# Shaping a minibinder for molybdopterin adenylyltransferase

The target is a bacterial molybdopterin adenylyltransferase.

Target sequence: MINIKIGVVVASDRASAGLYADESGKAIEQVLSEYLLNPLEFVYRLLPDEQDLLEQTLIELSDRASCALIVTTGGTGPALRDVTPEATEAICSKMLPGFGELMRATSLKYVPTAILSRQSAGIRGSSLILNLPGKPKSIRECLEAVFPAIPYCIDLIGGPFLEANTQNIQVFRPKK

Starting minibinder, 67 residues: DEELVRRFEEALKGAKKEEAARILAENFTLEEIEELREIQLRPNFRFSPEAQYGLLMYFKAKRIKAQ

Structure prediction before any mutation:
């Protein structure tokens, strides 16, 4: 069973200042551990909502740590300091708009303000970078929606083989 | 390695955000800072929020100075 390295990036001014305990990053790790049979190696980062620091961190997790998947939480709204999608776009070679579209469509079933979300996904080298909302409750909802496509995406970009736990989540790989 | 991490965490404990890069530059060698950067990439390892921020600010300041 191949070890999968996963970056977890929490963008939060308040959490990075120690004013708020990070629950969203913990939720990402928990949900992915439920979804994958592979041994997981998490590389965790907590930073303020600053675009240059987010870019530096995403590049490092992709280029130096060789994370197959990098999942961010926070900074996806329309506020002045929400810059996670911009940081992601700045360092990715390709953007995959379908991820954000599906996550937003899923969230719109519950709340009309989901239209304000700017979640995105992109490719850097052999890494998939995925932006999630900051609310802990949104983490499982969004991952459940988009995870079925993640293992095949990582196959296509030359990453490791993700072995899904089909007791917890269904994934799709097209037949040859 | 454990001693380096302990010194690093202690140096930045309670430090003002704007002073973090200076504290690192004054108290650690470049080799030590690069080692801390590599330690931060280890799976299932976490520096405190203050210490992680200090490394980010150190390398940000280095990038600005190189421009």
């Amino acid at each position: 069973m191949i070890n999968i390295k996963i970056g977890v990036v929490v963008a939060s001014d308040r959490a990075s200042a120690g004013l708020y305990a990070d629950e969203s990053g913990k939720a990402i790790e928990q949900v992915l551990s439920e979804y994958l049979l592979n041994p997981l190696e998490f590389v965790y980062r907590l930073l303020p909502d600053e675009q240059d620091l987010l870019e530096q961190t995403l590049i490092e997790l992709s280029d130096r740590a060789s994370c197959a998947l990098i999942v961010t939480t926070g900074g996806t709204g329309p506020a002045l300091r929400d810059v996670t999608p911009e940081a992601t776009e700045a360092i990715c070679s390709k953007m995959l708009p379908g991820f954000g579209e599906l996550m937003r469509a899923t969230s719109l079933k519950y709340v009309p303000t989901a239209i304000l979300s700017r979640q995105s996904a992109g490719i850097r080298g052999s890494s998939l970078i995925l932006n999630l909302p900051g609310k802990p409750k949104s983490i499982r909802e969004c991952l459940e929606a988009v995870f079925p496509a993640i293992p095949y995406c990582i196959d296509l970009i030359g990453g490791p083989f993700l072995e899904a736990n089909t007791q917890n989540i269904q994934v799709f790989r097209p037949k040859k | 390695d454990e001693e380096l991490v302990r010194r690093f965490e202690e140096a930045l404990k309670g430090a003002k955000k704007e002073e973090a890069a200076r504290i690192l530059a004054e108290n650690f060698t470049l080799e030590e800072i690069e080692e801390l950067r590599e330690i931060q990439l280890r799976p299932n390892f976490r520096f405190s929020p203050e210490a992680q921020y200090g490394l980010l600010m150190y390398f940000k300041a280095k990038r600005i100075k190189a421009q």

Every structure and binding effect described here is predicted by computation, and none has been measured in a laboratory.

## The binder's fourth helix opposite target D52

What does K60->Y do in the binder's fourth helix? It is predicted to impair binding. In the starting design, K60 forms a salt bridge with target D52 and rests against both D52 and L53. Tyrosine offers a ring for packing but no positive charge, so the loss of that pairing is a likely cause. The variant cannot be placed reliably on the target, which leaves its own contacts unknown.

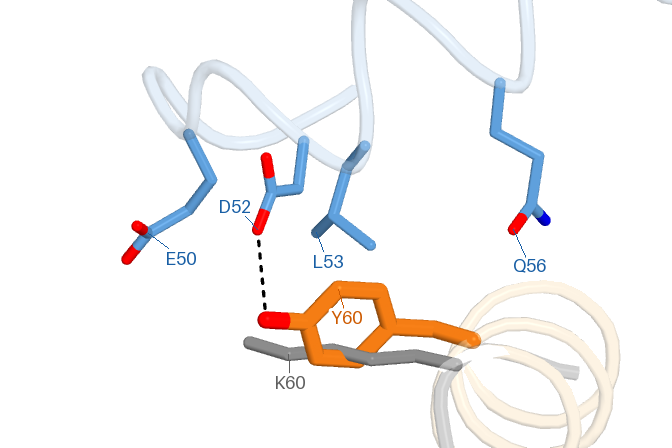
Binder edit K60->Y beside target E50, D52, L53 and Q56, with the old side chain in gray, the new one in orange and target residues in blue. The close-ups each come from a single predicted structure, whose polar contacts are dashed; the text follows the consensus of the predictions, so the two can differ.

How does the starting design respond to P49->Y + K60->W? The result is a poorer predicted binder. P49, early in the same helix, originally sits against target L46, and tryptophan at 60 again removes the charge facing target D52. With no dependable model of the complex and both edits made together, the blame cannot be divided.

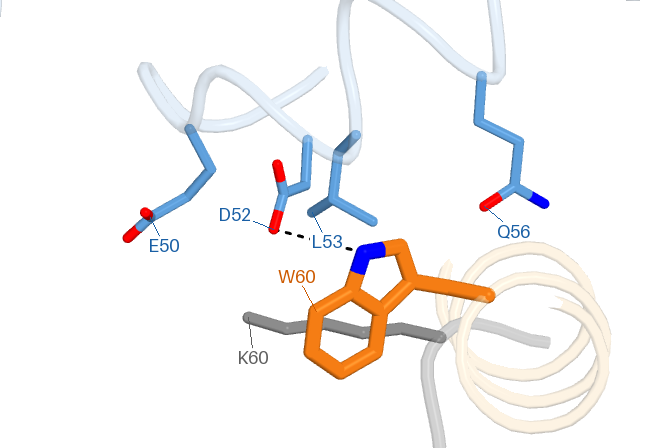
Binder edit K60->W with target E50, D52, L53 and Q56.

What about removing the side chain with K60->G? Predicted binding is weaker, and the binder's placement is uncertain. Glycine has nothing to offer target D52 or L53, and it tends to loosen helices. Since small and large replacements both fall short, missing charge seems a better common explanation than crowding.

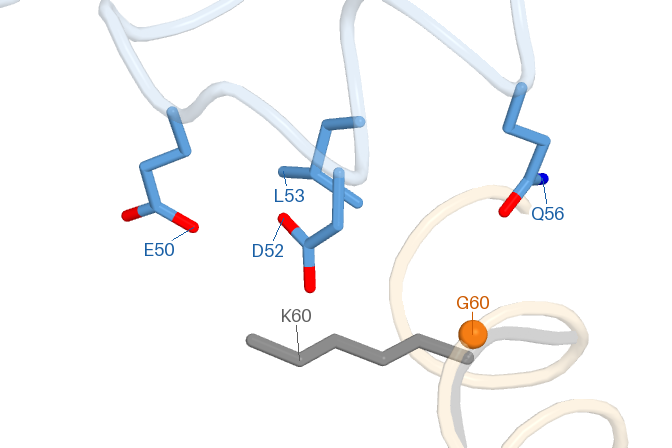
Binder edit K60->G, laid onto the earlier pose, near target E50, D52, L53 and Q56.

## The third helix beside target R45, E60 and R64

What follows from Q40->F + R63->S? The modelled interface deteriorates. Binder Q40, in the third helix, lies against target R45, while R63, in the fourth, touches and hydrogen-bonds to target Q56. Serine may be too short to take over that role, but no trustworthy arrangement emerges, and either edit could be responsible.

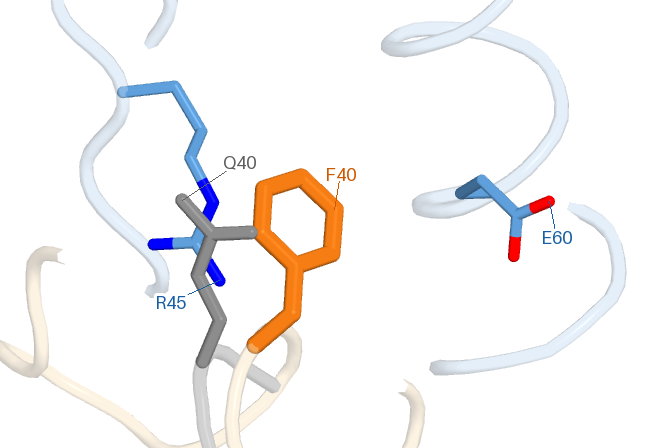
Binder edit Q40->F with target R45 and E60.

How does R37->Y fare? This variant is a poorer predicted binder. R37 makes a salt bridge with target E60 while lying against target R64, close to its like charge. Tyrosine would remove both the attraction and the repulsion. The outcome suggests that the attraction matters more, although the new geometry is too uncertain to confirm it.

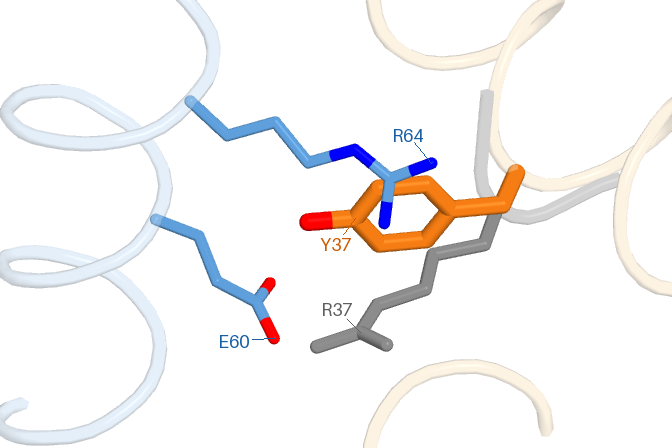
Binder edit R37->Y with target E60 and R64.

## The patch around target L47 and P48

What happens with L56->K in the fourth helix? Predicted binding is far weaker. L56 makes a hydrophobic contact with target L47, and the lysine variant finds no convincing position on the target. A positive charge may be especially unwelcome here, beside a leucine and in the neighborhood of target R45.

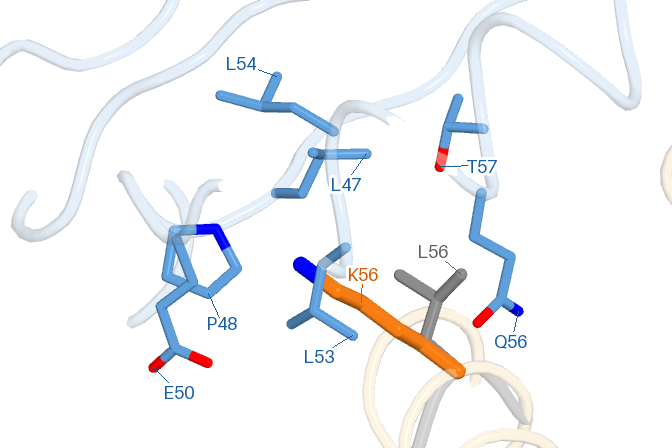
Binder edit L56->K, laid onto the earlier pose, among target residues including L47, P48, L53 and T57.

Does Y53->F make a difference? Predicted binding is about the same, so the starting design remains the running best. Phenylalanine rests on target P48 just as tyrosine does. This suggests that the ring supplies the useful contact and the hydroxyl adds little.

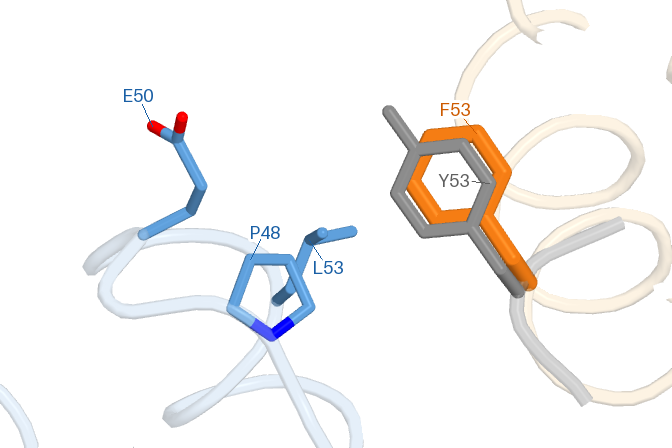
Binder edit Y53->F with target P48, E50 and L53.

## The binder's loop along the target strand

What does P43->M do in the loop between the third and fourth helices? It is predicted to impair binding. P43 leans on target E41, and its binder neighbor N44 makes a backbone-to-backbone hydrogen bond with target F42. A longer side chain might disturb this close approach, though the methionine variant yields no reliable structure to check.

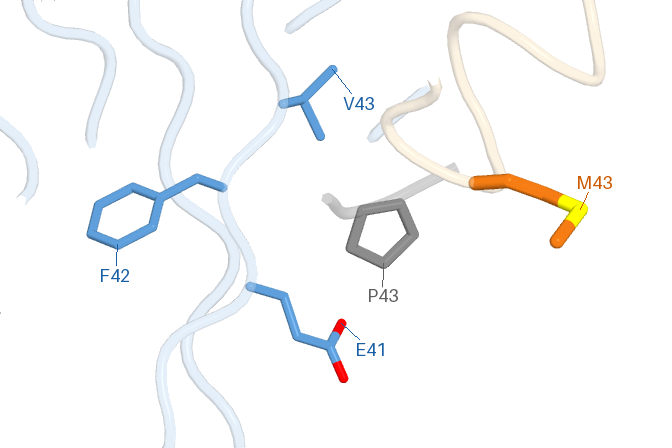
Binder edit P43->M, laid onto the earlier pose, beside target E41, F42 and V43.

And R46->Y + Q52->Y? The modelled interface deteriorates in this round. Binder R46 forms a salt bridge with target E29 and lies against Y44. Binder Q52, in the fourth helix, touches target R45 and L46 and hydrogen-bonds to the L46 backbone. The tyrosines plausibly sacrifice these polar interactions, but their contacts are unresolved and their effects cannot be separated.

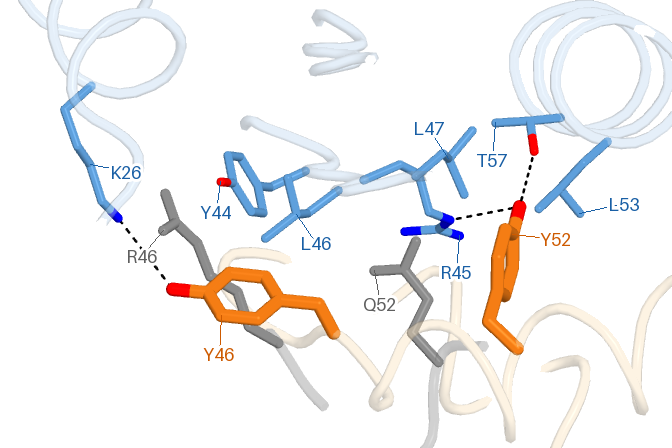
Binder edits R46->Y + Q52->Y with target residues including K26, Y44, R45 and L46.

## Across the target surface from R45 to R64

How does the binder take R63->Y? Predicted binding is weaker. Arginine reaches target Q56 for both packing and a hydrogen bond. A stiffer, uncharged tyrosine may be unable to reproduce that fit, though the variant's position is too doubtful to say.

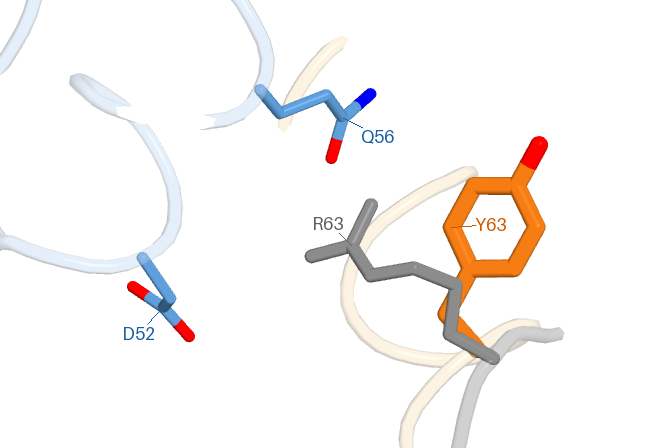
Binder edit R63->Y with target D52 and Q56.

What comes of Q40->Y + L41->D? Predicted binding is essentially unchanged, and neither edit is kept. Y40 preserves the glutamine's packing against target R45 and adds a backbone hydrogen bond to it. Where L41 rests on target E60 and R64, D41 forms salt bridges with target R45 and R64.

The whole binder also shifts. Its K17 pairs with target E50, Y53 hydrogen-bonds to target D52, and M57 meets target Q56. In exchange, binder E38 loses its salt bridge with target R64, and the loop gives up its contacts with target E41 and F42. The gains and losses appear to cancel, a reminder to look beyond the edited residues.

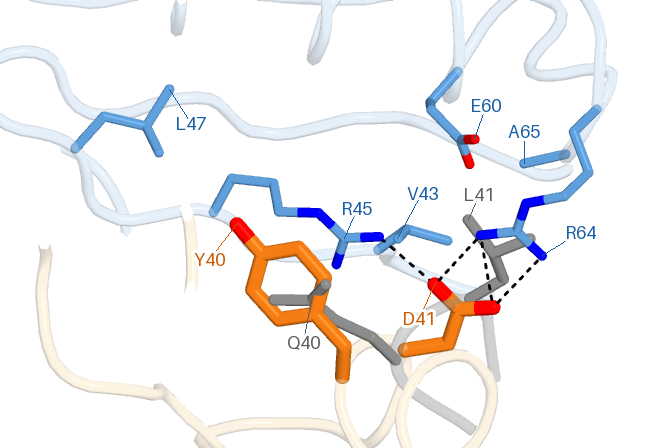
Binder edits Q40->Y + L41->D with target residues including R45, E60 and R64.

Does L56->M change anything? The modelled interface holds about level, so leucine stays. Methionine keeps the contact with target L47 and also reaches L53. The site evidently accepts another flexible hydrophobic side chain, but the extra packing brings no clear benefit.

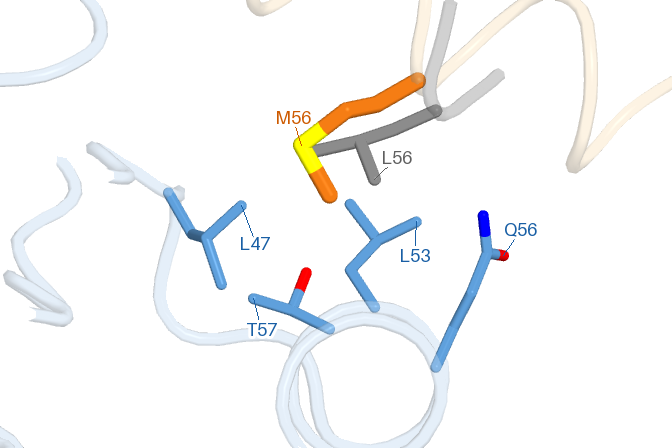
Binder edit L56->M with target L47, L53, Q56 and T57.

What is the effect of K60->R? It is predicted to improve binding, and this variant becomes the running best. Arginine retains the lysine's salt bridge with target D52 and its contact with L53, while also pairing with target E50. Its broad, charged tip probably suits these neighboring acids better than lysine's compact amine. Elsewhere, binder L56 gains contact with target L53 and R63 pairs with target D52, while Q52 loses touch with target R45.

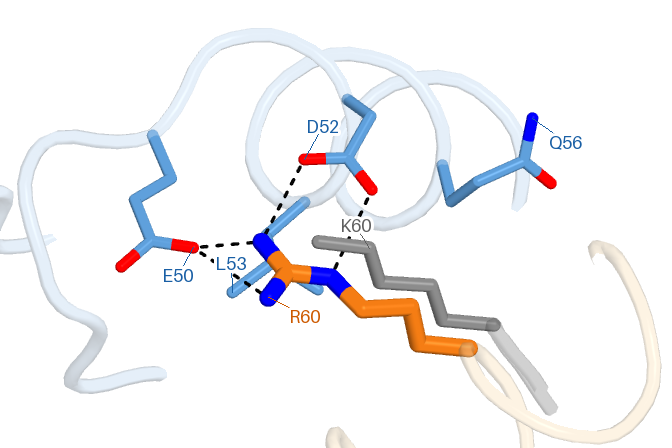
Binder edit K60->R with target E50, D52, L53 and Q56.

Starting from that design, how does M57->I + R60->L fare? It is a far poorer predicted binder, and the running best stands. Both M57 and R60 lie against target L53, and leucine cannot replace the arginine's salt bridges with target E50 and D52. That fits the earlier rounds at position 60, but branched isoleucine at 57 may also contribute. The variant has no credible bound arrangement to inspect.

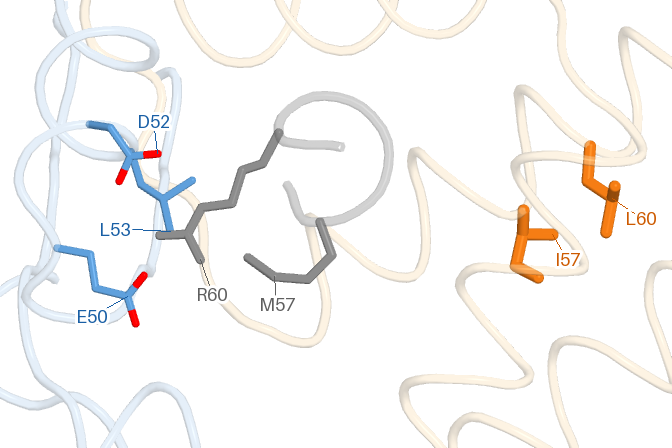
Binder edits M57->I + R60->L, laid onto the earlier pose, near target E50, D52 and L53.

Where does L56->E + A61->G lead? The modelled interface improves, and both edits join R60 in the running best. L56 touches target L47 and L53, whereas E56 keeps the L47 contact and forms a salt bridge with target R45. Binder L41 also picks up contact with target E60, while R63 loses its pairing with target D52.

The nearby target R45 could explain the whole pattern at position 56: neutral side chains are tolerated, a positive one is disfavored, and a negative one finds a partner. Binder position 61 has no lasting target contact as either alanine or glycine. E56 is therefore the easier edit to rationalize, but no variant separates their contributions.

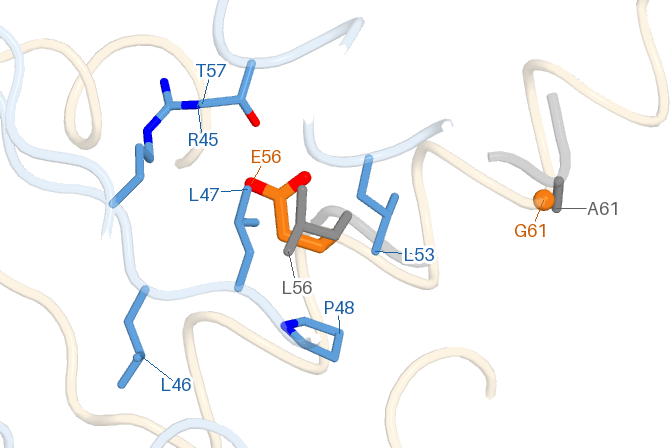
Binder edits L56->E + A61->G with target residues including R45, L47 and L53.

## The flanks at target F42 and Q56

What does P43->G do to the running best? Predicted binding is stronger, and the edit is carried forward. Proline's contact with target E41 gives way to a glycine that only grazes target F42 and V43. Its neighbors gain, however: binder N44 now rests on target E41, and the backbone of L41 hydrogen-bonds to target K5. A small, flexible residue may let the loop settle against the strand in a way that proline and methionine do not.

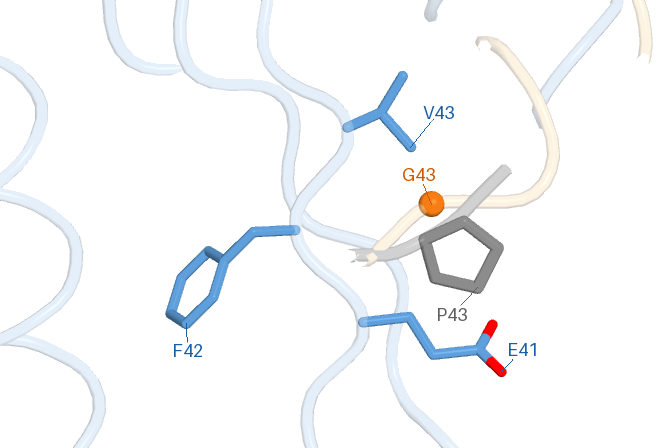
Binder edit P43->G with target E41, F42 and V43.

What about reversing a charge with R63->E? The result is a poorer predicted binder, so arginine stays. R63 lies against target Q56, which the shorter glutamate hardly reaches. Binder R46 also ends up near the like charge of target K26. Lost packing and added repulsion may both contribute.

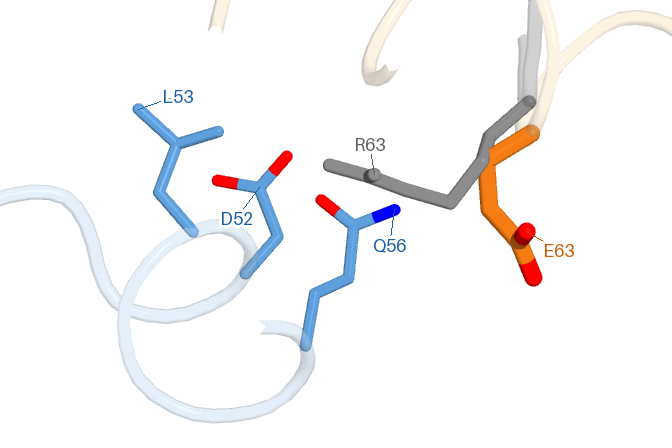
Binder edit R63->E with target D52, L53 and Q56.

## The interface as a whole

The best design overall carries P43->G + L56->E + K60->R + A61->G. It is a far better predicted binder than the starting design, and its interface is modelled with confidence.

Final sequence: DEELVRRFEEALKGAKKEEAARILAENFTLEEIEELREIQLRGNFRFSPEAQYGLEMYFRGKRIKAQ

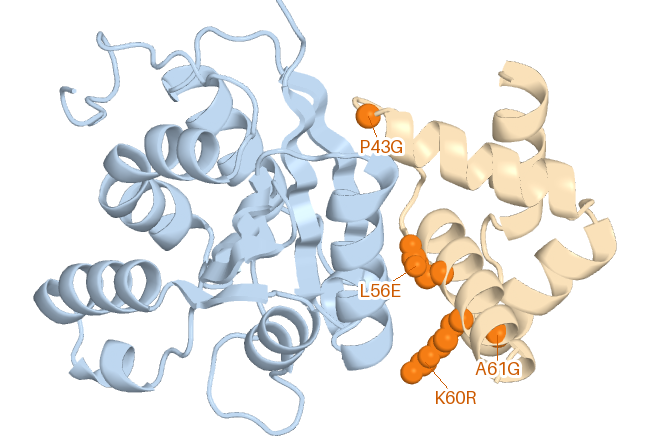
The final complex, with the target in pale blue, the binder in pale orange and the side chains that differ from the start as orange spheres.

Against this target, the predictions favor matched charges around a modest hydrophobic patch. Binder position 60 does best with arginine, which spans target E50 and D52. Glutamate at 56, tested only alongside G61, pairs with target R45 while still covering L47. Binder R37, E38 and R46 extend the pattern with salt bridges to target E60, R64 and E29, respectively.

The patch is covered by binder P49 and Q52 on target L46, an aromatic ring at 53 on target P48, and M57 on target L53. On the flanks, the predictions prefer glycine at 43, next to the backbone hydrogen bond between binder N44 and target F42, and a long arginine at 63 to reach target Q56.

They disfavor an uncharged residue at 60, lysine at 56, methionine at 43, tyrosine at 37, and tyrosine or glutamate at 63. Replacing charged residues with aromatic ones never helps in these rounds, so the modelled interface appears to benefit more from well-placed charge than from added bulk.